Client: The target has a phenylalanine on a short helix near its N terminus, with the binder wrapped around it. What are these proteins?

Consultant: The target is a DUF4279 domain-containing protein from Bacillota, and its partner is an 80-residue minibinder. Every structure and effect here is computed, with no binding measurements behind it.

Client: The target sequence is: MHAPFFKQLMKAYKGGVPMEKTSSYTYFAIQSKGEIAKGFVAYEKGIFNPEEITRILDIQAFSSWAYGDKRVDGSEYLFSTWSAEKSEIGRLDVEAQCRDTIKNLKNKVSQLNRIKQQYDVKFVLVIVPSIYHEEQPWISFNEEVIEFCYLTGTTIEVDMYIHQLEDEESL

The starting binder is: SKLLKKNEKKSKKLIEKLKKSKISPQKEPAIKSIYASMYNFAKKKNGGSEDIDYDALEFDEEDLELIEVFMQKLLTILTQ

This is the structural model for those sequences.
Amino acid sequence: MHAPFFKQLMKAYKGGVPMEKTSSYTYFAIQSKGEIAKGFVAYEKGIFNPEEITRILDIQAFSSWAYGDKRVDGSEYLFSTWSAEKSEIGRLDVEAQCRDTIKNLKNKVSQLNRIKQQYDVKFVLVIVPSIYHEEQPWISFNEEVIEFCYLTGTTIEVDMYIHQLEDEESL
Amino acid sequence: SKLLKKNEKKSKKLIEKLKKSKISPQKEPAIKSIYASMYNFAKKKNGGSEDIDYDALEFDEEDLELIEVFMQKLLTILTQ
Repeated sequence: MHAPFFKQLMKAYKGGVPMEKTSSYTYFAIQSKGEIAKGFVAYEKGIFNPEEITRILDIQAFSSWAYGDKRVDGSEYLFSTWSAEKSEIGRLDVEAQCRDTIKNLKNKVSQLNRIKQQYDVKFVLVIVPSIYHEEQPWISFNEEVIEFCYLTGTTIEVDMYIHQLEDEESL
Repeated sequence: SKLLKKNEKKSKKLIEKLKKSKISPQKEPAIKSIYASMYNFAKKKNGGSEDIDYDALEFDEEDLELIEVFMQKLLTILTQ
């Protein structure tokens, strides 16, 4: 059977064809703190409206959701998040990506600390390497990024994906 | 077939969401992983060649069931 829809599905997402080359991106996010024991549920003071974050920072979210927002399946989000636009400049240059990620946030330290005083949230700088074969990114942080993370209480997380392009691991 | 029609309907819904939605950076790795699985599946159907002729691919009912599983996983991620 021919299925023309499959071609359109494969083309619908620009990142959908494996590059077979190591790459990375970085992003900054604000997330509710919460209880993990029975699935993640935000603490009451960790609940925020992402539009309040946008107003305080004068920066549009790239993506966000609020506690209580409906998913397509009818379930609700049990936490709030606000995410800035990711950086993928340079293929392997995490240091440059981190500087680019914070370029519009580094002059907002006072506003970020007000958000932490008002809401029980965490700030994360997330590095997402996709590793193919034996090629590795260069992971480094300059003094500017370190200072920003220290002054705002931003934690750094590496969410690493190591790929073997073999069928038994493709699910 | 009924399964082919169901897949066509679900794919149309997914394609719209993928085109209109900004994909959050938290969800991107999971979406890429499912697309990598679909690519490997298509590569096998194409005789192992990386130059996949999607218009020439032929699917039996088991293939269409697997494609539905991929699409359901994508839909689930996009709704998180």

Consultant: That phenylalanine is the target's F6. In each step, the changed residues are the binder's and those they touch are the target's. We compare each variant with the running best.

Client: Step 1 is A36I+S37N+N40K, in helix 2, where the old residues only graze the target. What happens?

Consultant: It is predicted to bind much more tightly and becomes the running best. I36 packs against H163, while N37 has no steady partner. K40 lies against L165, hydrogen-bonds to Q164's backbone and forms a salt bridge with D167. The longer side chains probably bridge a gap, with lysine suiting this acidic loop, though the credit cannot be divided.

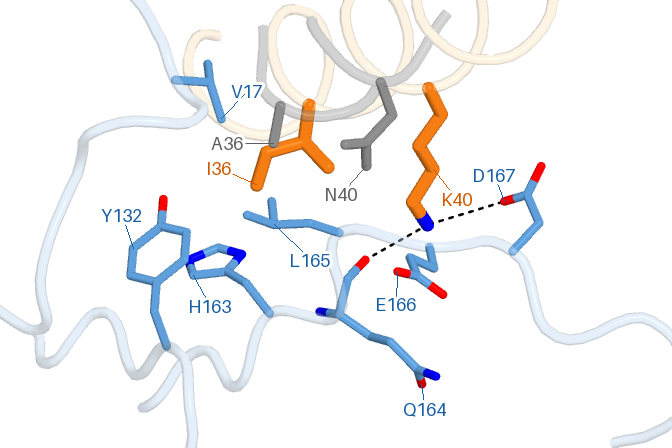
N40K and A36I near the target's H163, Q164, L165 and D167, with old side chains gray, new ones orange and target residues blue. In every panel, a dashed line is a polar contact in that particular model; the description keeps to bonds found in a majority of the models.

Client: Step 2 is K27F+F59Y+T79S. K27 touches W65 and hydrogen-bonds to Y77, loop residue F59 rests on A3 and F6 with a backbone bond to M1, and T79 brushes V72.

Consultant: That is predicted to bind more weakly. F27 keeps W65 but cannot make lysine's hydrogen bond, and Y59 retains only A3. New bonds from S79 to R71 and D73 apparently fail to compensate.

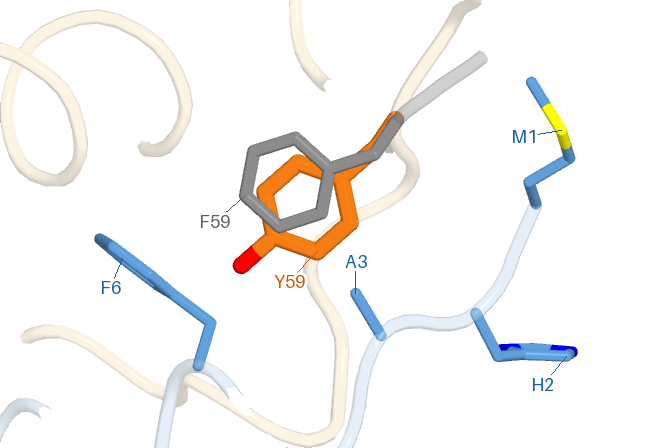
F59Y beside the target's M1, A3 and F6.

Client: Step 3 is K22D+Q26D+A56E. K22 leans on F62, Q26 touches Y27 and W65 and hydrogen-bonds to S83, and A56 skims H2.

Consultant: Much weaker binding is predicted, with no reliable placement of the binder. Short, charged aspartates may suit this aromatic patch poorly.

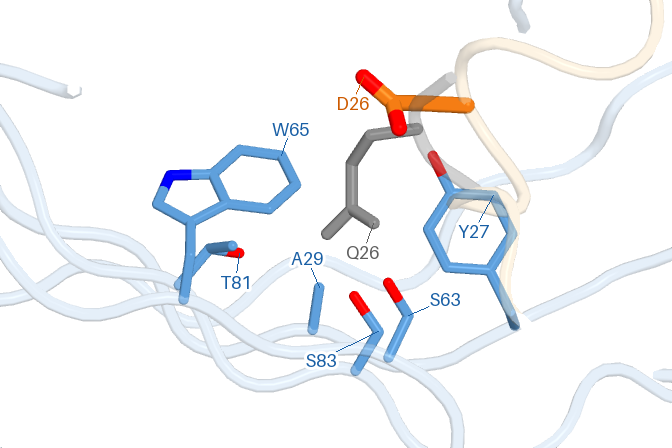
Q26D near the target's Y27, W65 and S83.

Client: What about step 4, K27I+K44R+A56D? K27 has its W65 and Y77 contacts, while K44 and A56 hardly reach D167 and H2.

Consultant: The design is predicted to bind far more weakly, and its position shifts. R44 meets L171, but I27 and D56 have no lasting contacts, and helix 1 loses some packing on F5. Both replacements of K27 forfeit the Y77 bond, which may contribute.

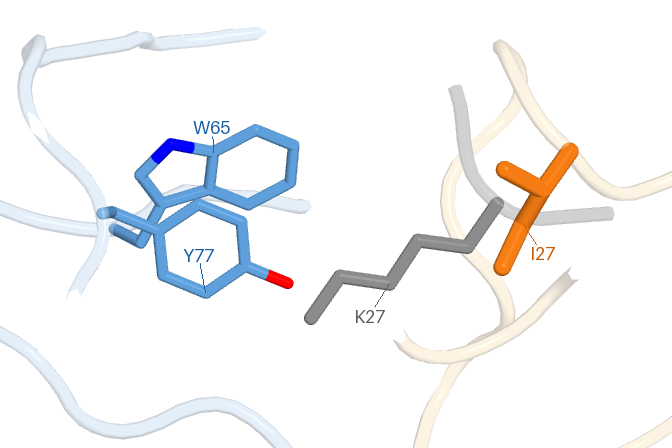
K27I beside the target's W65 and Y77.

Client: Step 5 is F41L+E50I+M71Q. F41 in helix 2 touches F6, loop residue E50 sits near the similarly charged E166, and M71 in helix 3 contacts F5 and L9.

Consultant: This is predicted to bind more tightly, so it is carried forward as the running best. The new residues make little contact, although the binder's M38 gains packing on F6 and its S11 bonds to F5's backbone. Relief of charge repulsion at position 50 could help, but no change is isolated.

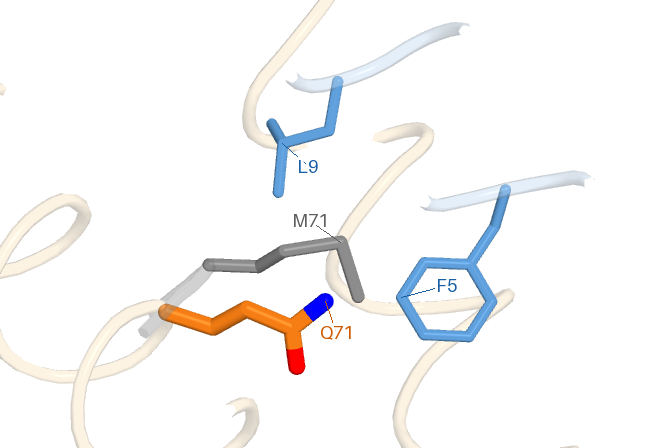
M71Q beside the target's F5 and L9.

Client: Step 6 is N7Q+I36A+E58D. N7 in helix 1 touches F5, I36 rests against H163, and E58 hydrogen-bonds to H2 and M1's backbone.

Consultant: The prediction is weaker binding. Q7 keeps F5, but A36 no longer reaches H163 and D58 loses H2. Side-chain length probably matters at one or both positions.

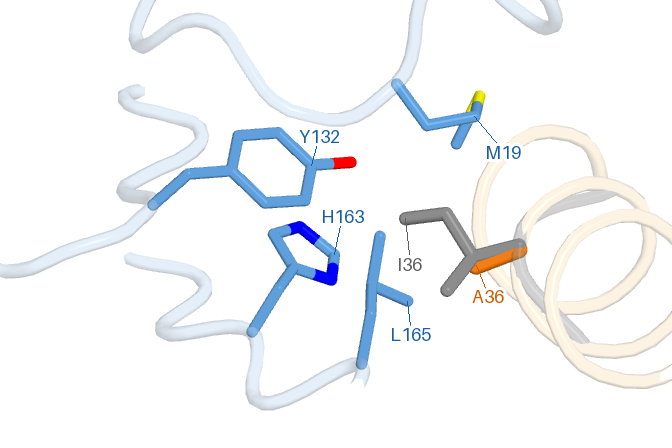
I36A near the target's M19, H163 and L165.

Client: In step 7 we have M38R+E58N+D60E. M38 nestles against F6, L9 and M10, E58 bonds to M1 and H2, and D60 brushes M1.

Consultant: It is predicted to bind much more weakly, and no dependable complex emerges. Burying arginine's charge among those nonpolar residues is a plausible cause.

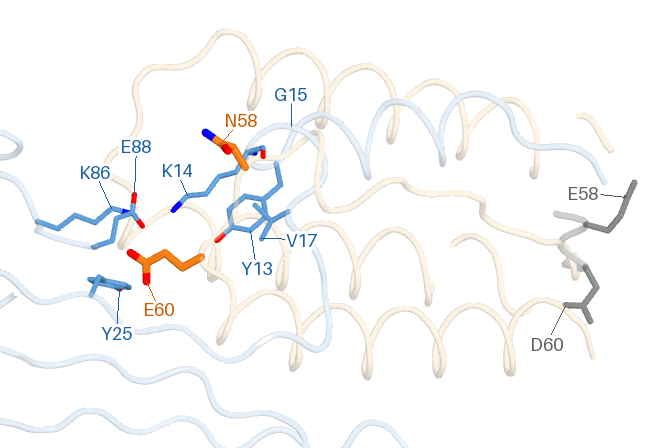
E58N and D60E, with the variant overlaid on the earlier design's pose, near the target's Y13, K14 and K86.

Client: Step 8 is Q26N+Y35M+T79N. Q26 contacts Y27 and S83, and T79 touches V72. Y35 in helix 2 lies among L9, M10, Y13 and M19, hydrogen-bonding to L9's backbone.

Consultant: Far weaker binding is expected. N26 loses S83, and M35 keeps only M10 and Y13, having no hydroxyl for the backbone bond. Those losses seem to outweigh N79's new bonds along R71, V72 and D73.

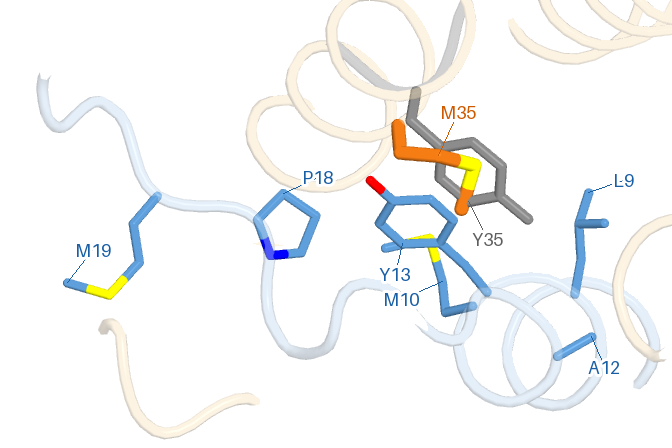
Y35M among the target's L9, M10, Y13 and M19.

Client: And step 9, I23V+F59K+E61I? I23 and E61 just graze F62 and M1, while F59 sits against M1, A3 and F6.

Consultant: That is predicted to bind far more weakly, with its placement uncertain. Lysine is probably a poor substitute for a ring on this nonpolar surface.

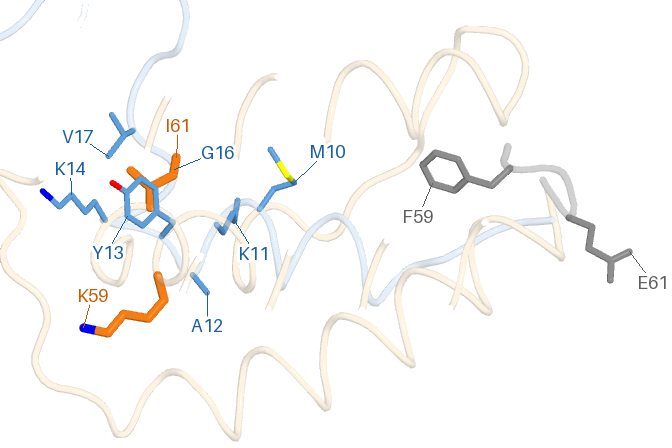
F59K and E61I, with the variant overlaid on the earlier design's pose, near the target's M10, K11 and Y13.

Client: Step 10 is S24A+P25I+Q71R. S24 skims S63 and W65, and Q71 skims F5 and L9. P25, starting helix 2, fits against Y27, F62 and S83, with a backbone bond to Y25.

Consultant: Predicted binding is much weaker, and the model finds no convincing arrangement. Proline may both shape the helix's start and fit the aromatic surface in a way isoleucine cannot.

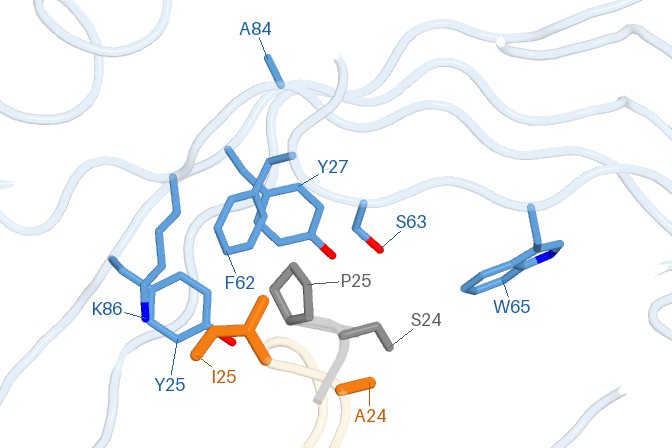
P25I and S24A near the target's Y25, Y27, F62 and W65.

Client: Step 11 is P29N+A42M+Q71D. P29 rests on Y161, A42 on F6, and Q71 lightly touches F5 and L9.

Consultant: This too is predicted to bind much more weakly. Without a trustworthy structure, I can only suggest that methionine crowds F6, asparagine packs poorly on Y161, or aspartate's charge clashes with nonpolar neighbors.

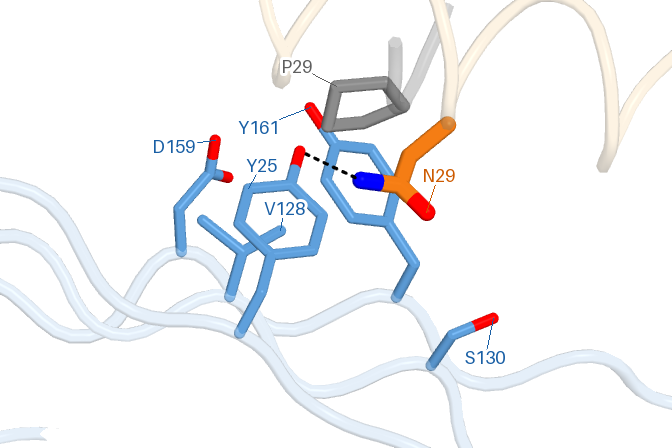
P29N near the target's V128, S130 and Y161.

Client: How does step 12, N7R+S11M+K22M, fare? N7 and S11 touch F5, S11 also bonds to its backbone, and K22 contacts F62.

Consultant: It is predicted to bind far more weakly. M11 packs on F5 and L9 but loses the hydrogen bond, while R7 and M22 find no steady partners. The binder's L4 also leaves A3 and F5, so the added bulk may displace helix 1.

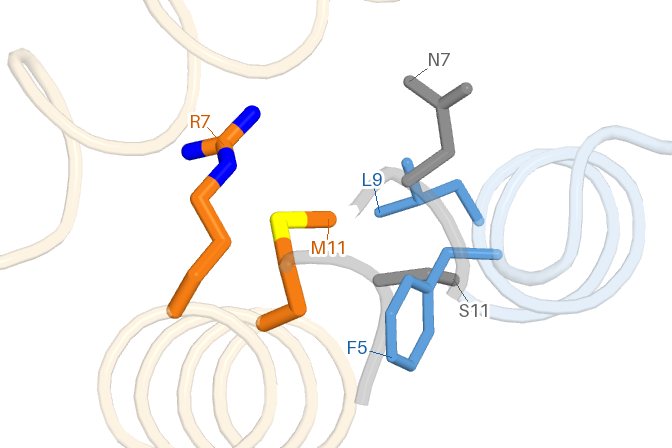
S11M and N7R beside the target's F5 and L9, with the old binder overlaid on the new pose.

Client: Step 13 is L18W+L64I+I67L. L18 in helix 1 touches A12. In helix 3, L64 meets M1 and F5, and I67 meets F5 and F6.

Consultant: Much weaker binding is predicted, with no well-defined complex. All remain hydrophobic, so shape may be the issue: tryptophan is bulkier, and the other swaps move a branch point.

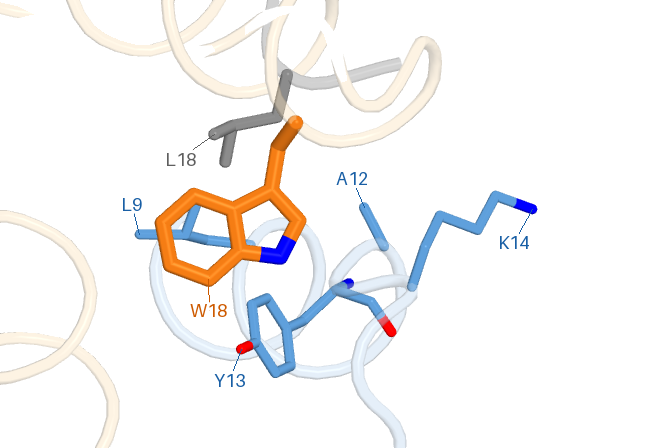
L18W near the target's L9, A12 and Y13.

Client: Step 14 is P25I+E28D+E61F. P25 occupies its aromatic patch, E28 touches Y25 and forms salt bridges with K14 and K86, and E61 brushes M1.

Consultant: The variant is predicted to bind much more weakly and cannot be placed reliably. Aspartate may fall short of the lysines, though P25I, shared with step 10, is also a suspect.

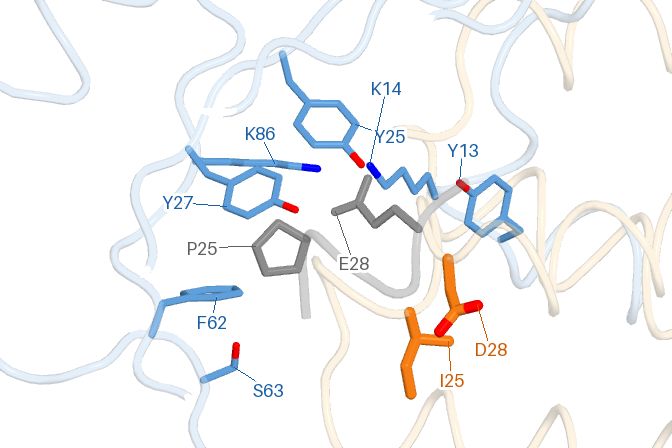
E28D and P25I, with the variant overlaid on the earlier design's pose, near the target's K14, Y25, F62 and K86.

Client: Step 15 is Y35L+E58D+F59L. Y35 spans L9, M10, Y13 and M19, while E58 and F59 hold the N-terminal stretch from M1 to F6.

Consultant: Expected binding is far weaker. L35 keeps L9 and Y13 but loses the backbone bond, D58 has no steady contact, and L59 only skims M1 and F6. Smaller side chains probably loosen both patches.

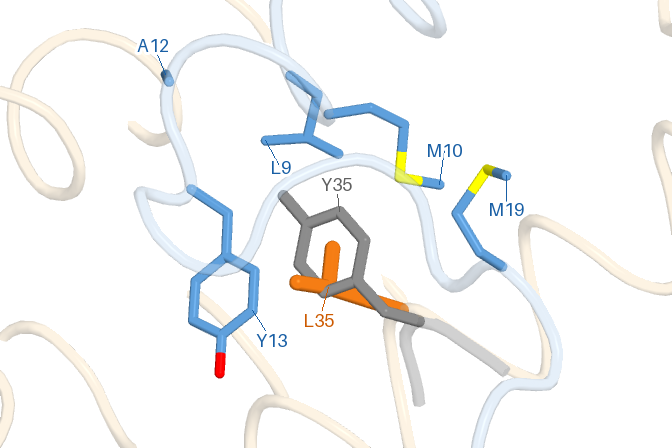
Y35L among the target's L9, M10, Y13 and M19.

Client: Step 16 is Y35L+Y54I+I67L. Y35 has those same partners, loop residue Y54 covers F6, K7 and M10, and I67 touches F5 and F6.

Consultant: It is predicted to bind much more weakly, in a shifted position. L35 again keeps only L9 and Y13, I54 trades F6 for K11, and L67 loses F5. Every replacement of Y35 accompanies a large drop, suggesting its ring and hydroxyl matter, although it never changes alone.

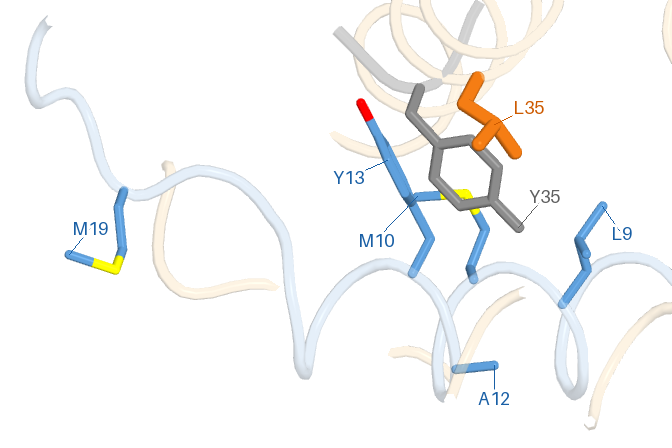
Y35L beside the target's L9, A12 and Y13.

Client: Which design is best overall?

Consultant: The step 5 design, carrying A36I+S37N+N40K+F41L+E50I+M71Q. It is predicted to bind much more tightly than the start, with a confidently modelled interface.

Its sequence is: SKLLKKNEKKSKKLIEKLKKSKISPQKEPAIKSIYINMYKLAKKKNGGSIDIDYDALEFDEEDLELIEVFQQKLLTILTQ

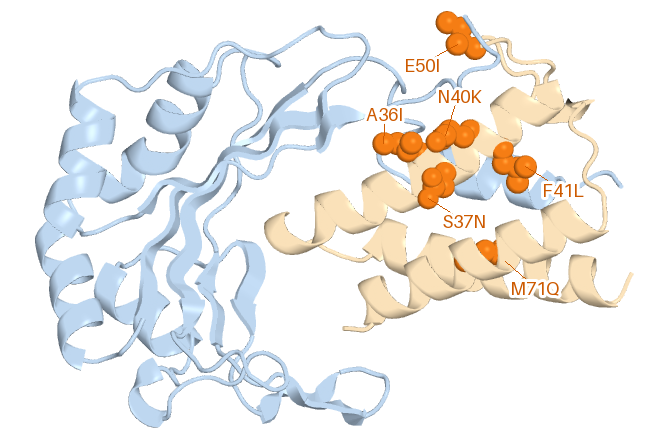
The whole final complex, with the target pale blue, the binder pale orange and side chains differing from the start as orange spheres.

Client: So what does this target want?

Consultant: The predictions favor a snug nonpolar wrap around the target's F5, F6, L9 and M10, supplied by the binder's M38, Y54, F59, L64 and I67, with small residues at 11 and 42. They favor tyrosine at 35 for packing and a backbone hydrogen bond, and glutamate at 58 to reach H2.

On the target's sheet, they favor the binder's P25 and P29 against aromatic rings, Q26 bonding to S83, and I36 reaching H163. The binder's K27 suits the target's Y77, E28 suits K14 and K86, and K40 suits the loop around L165.

They disfavor charges in the nonpolar patch, extra bulk at close contacts, shortened polar side chains and probably an acidic residue at 50. Because changes always come in groups, each single-position preference remains an inference.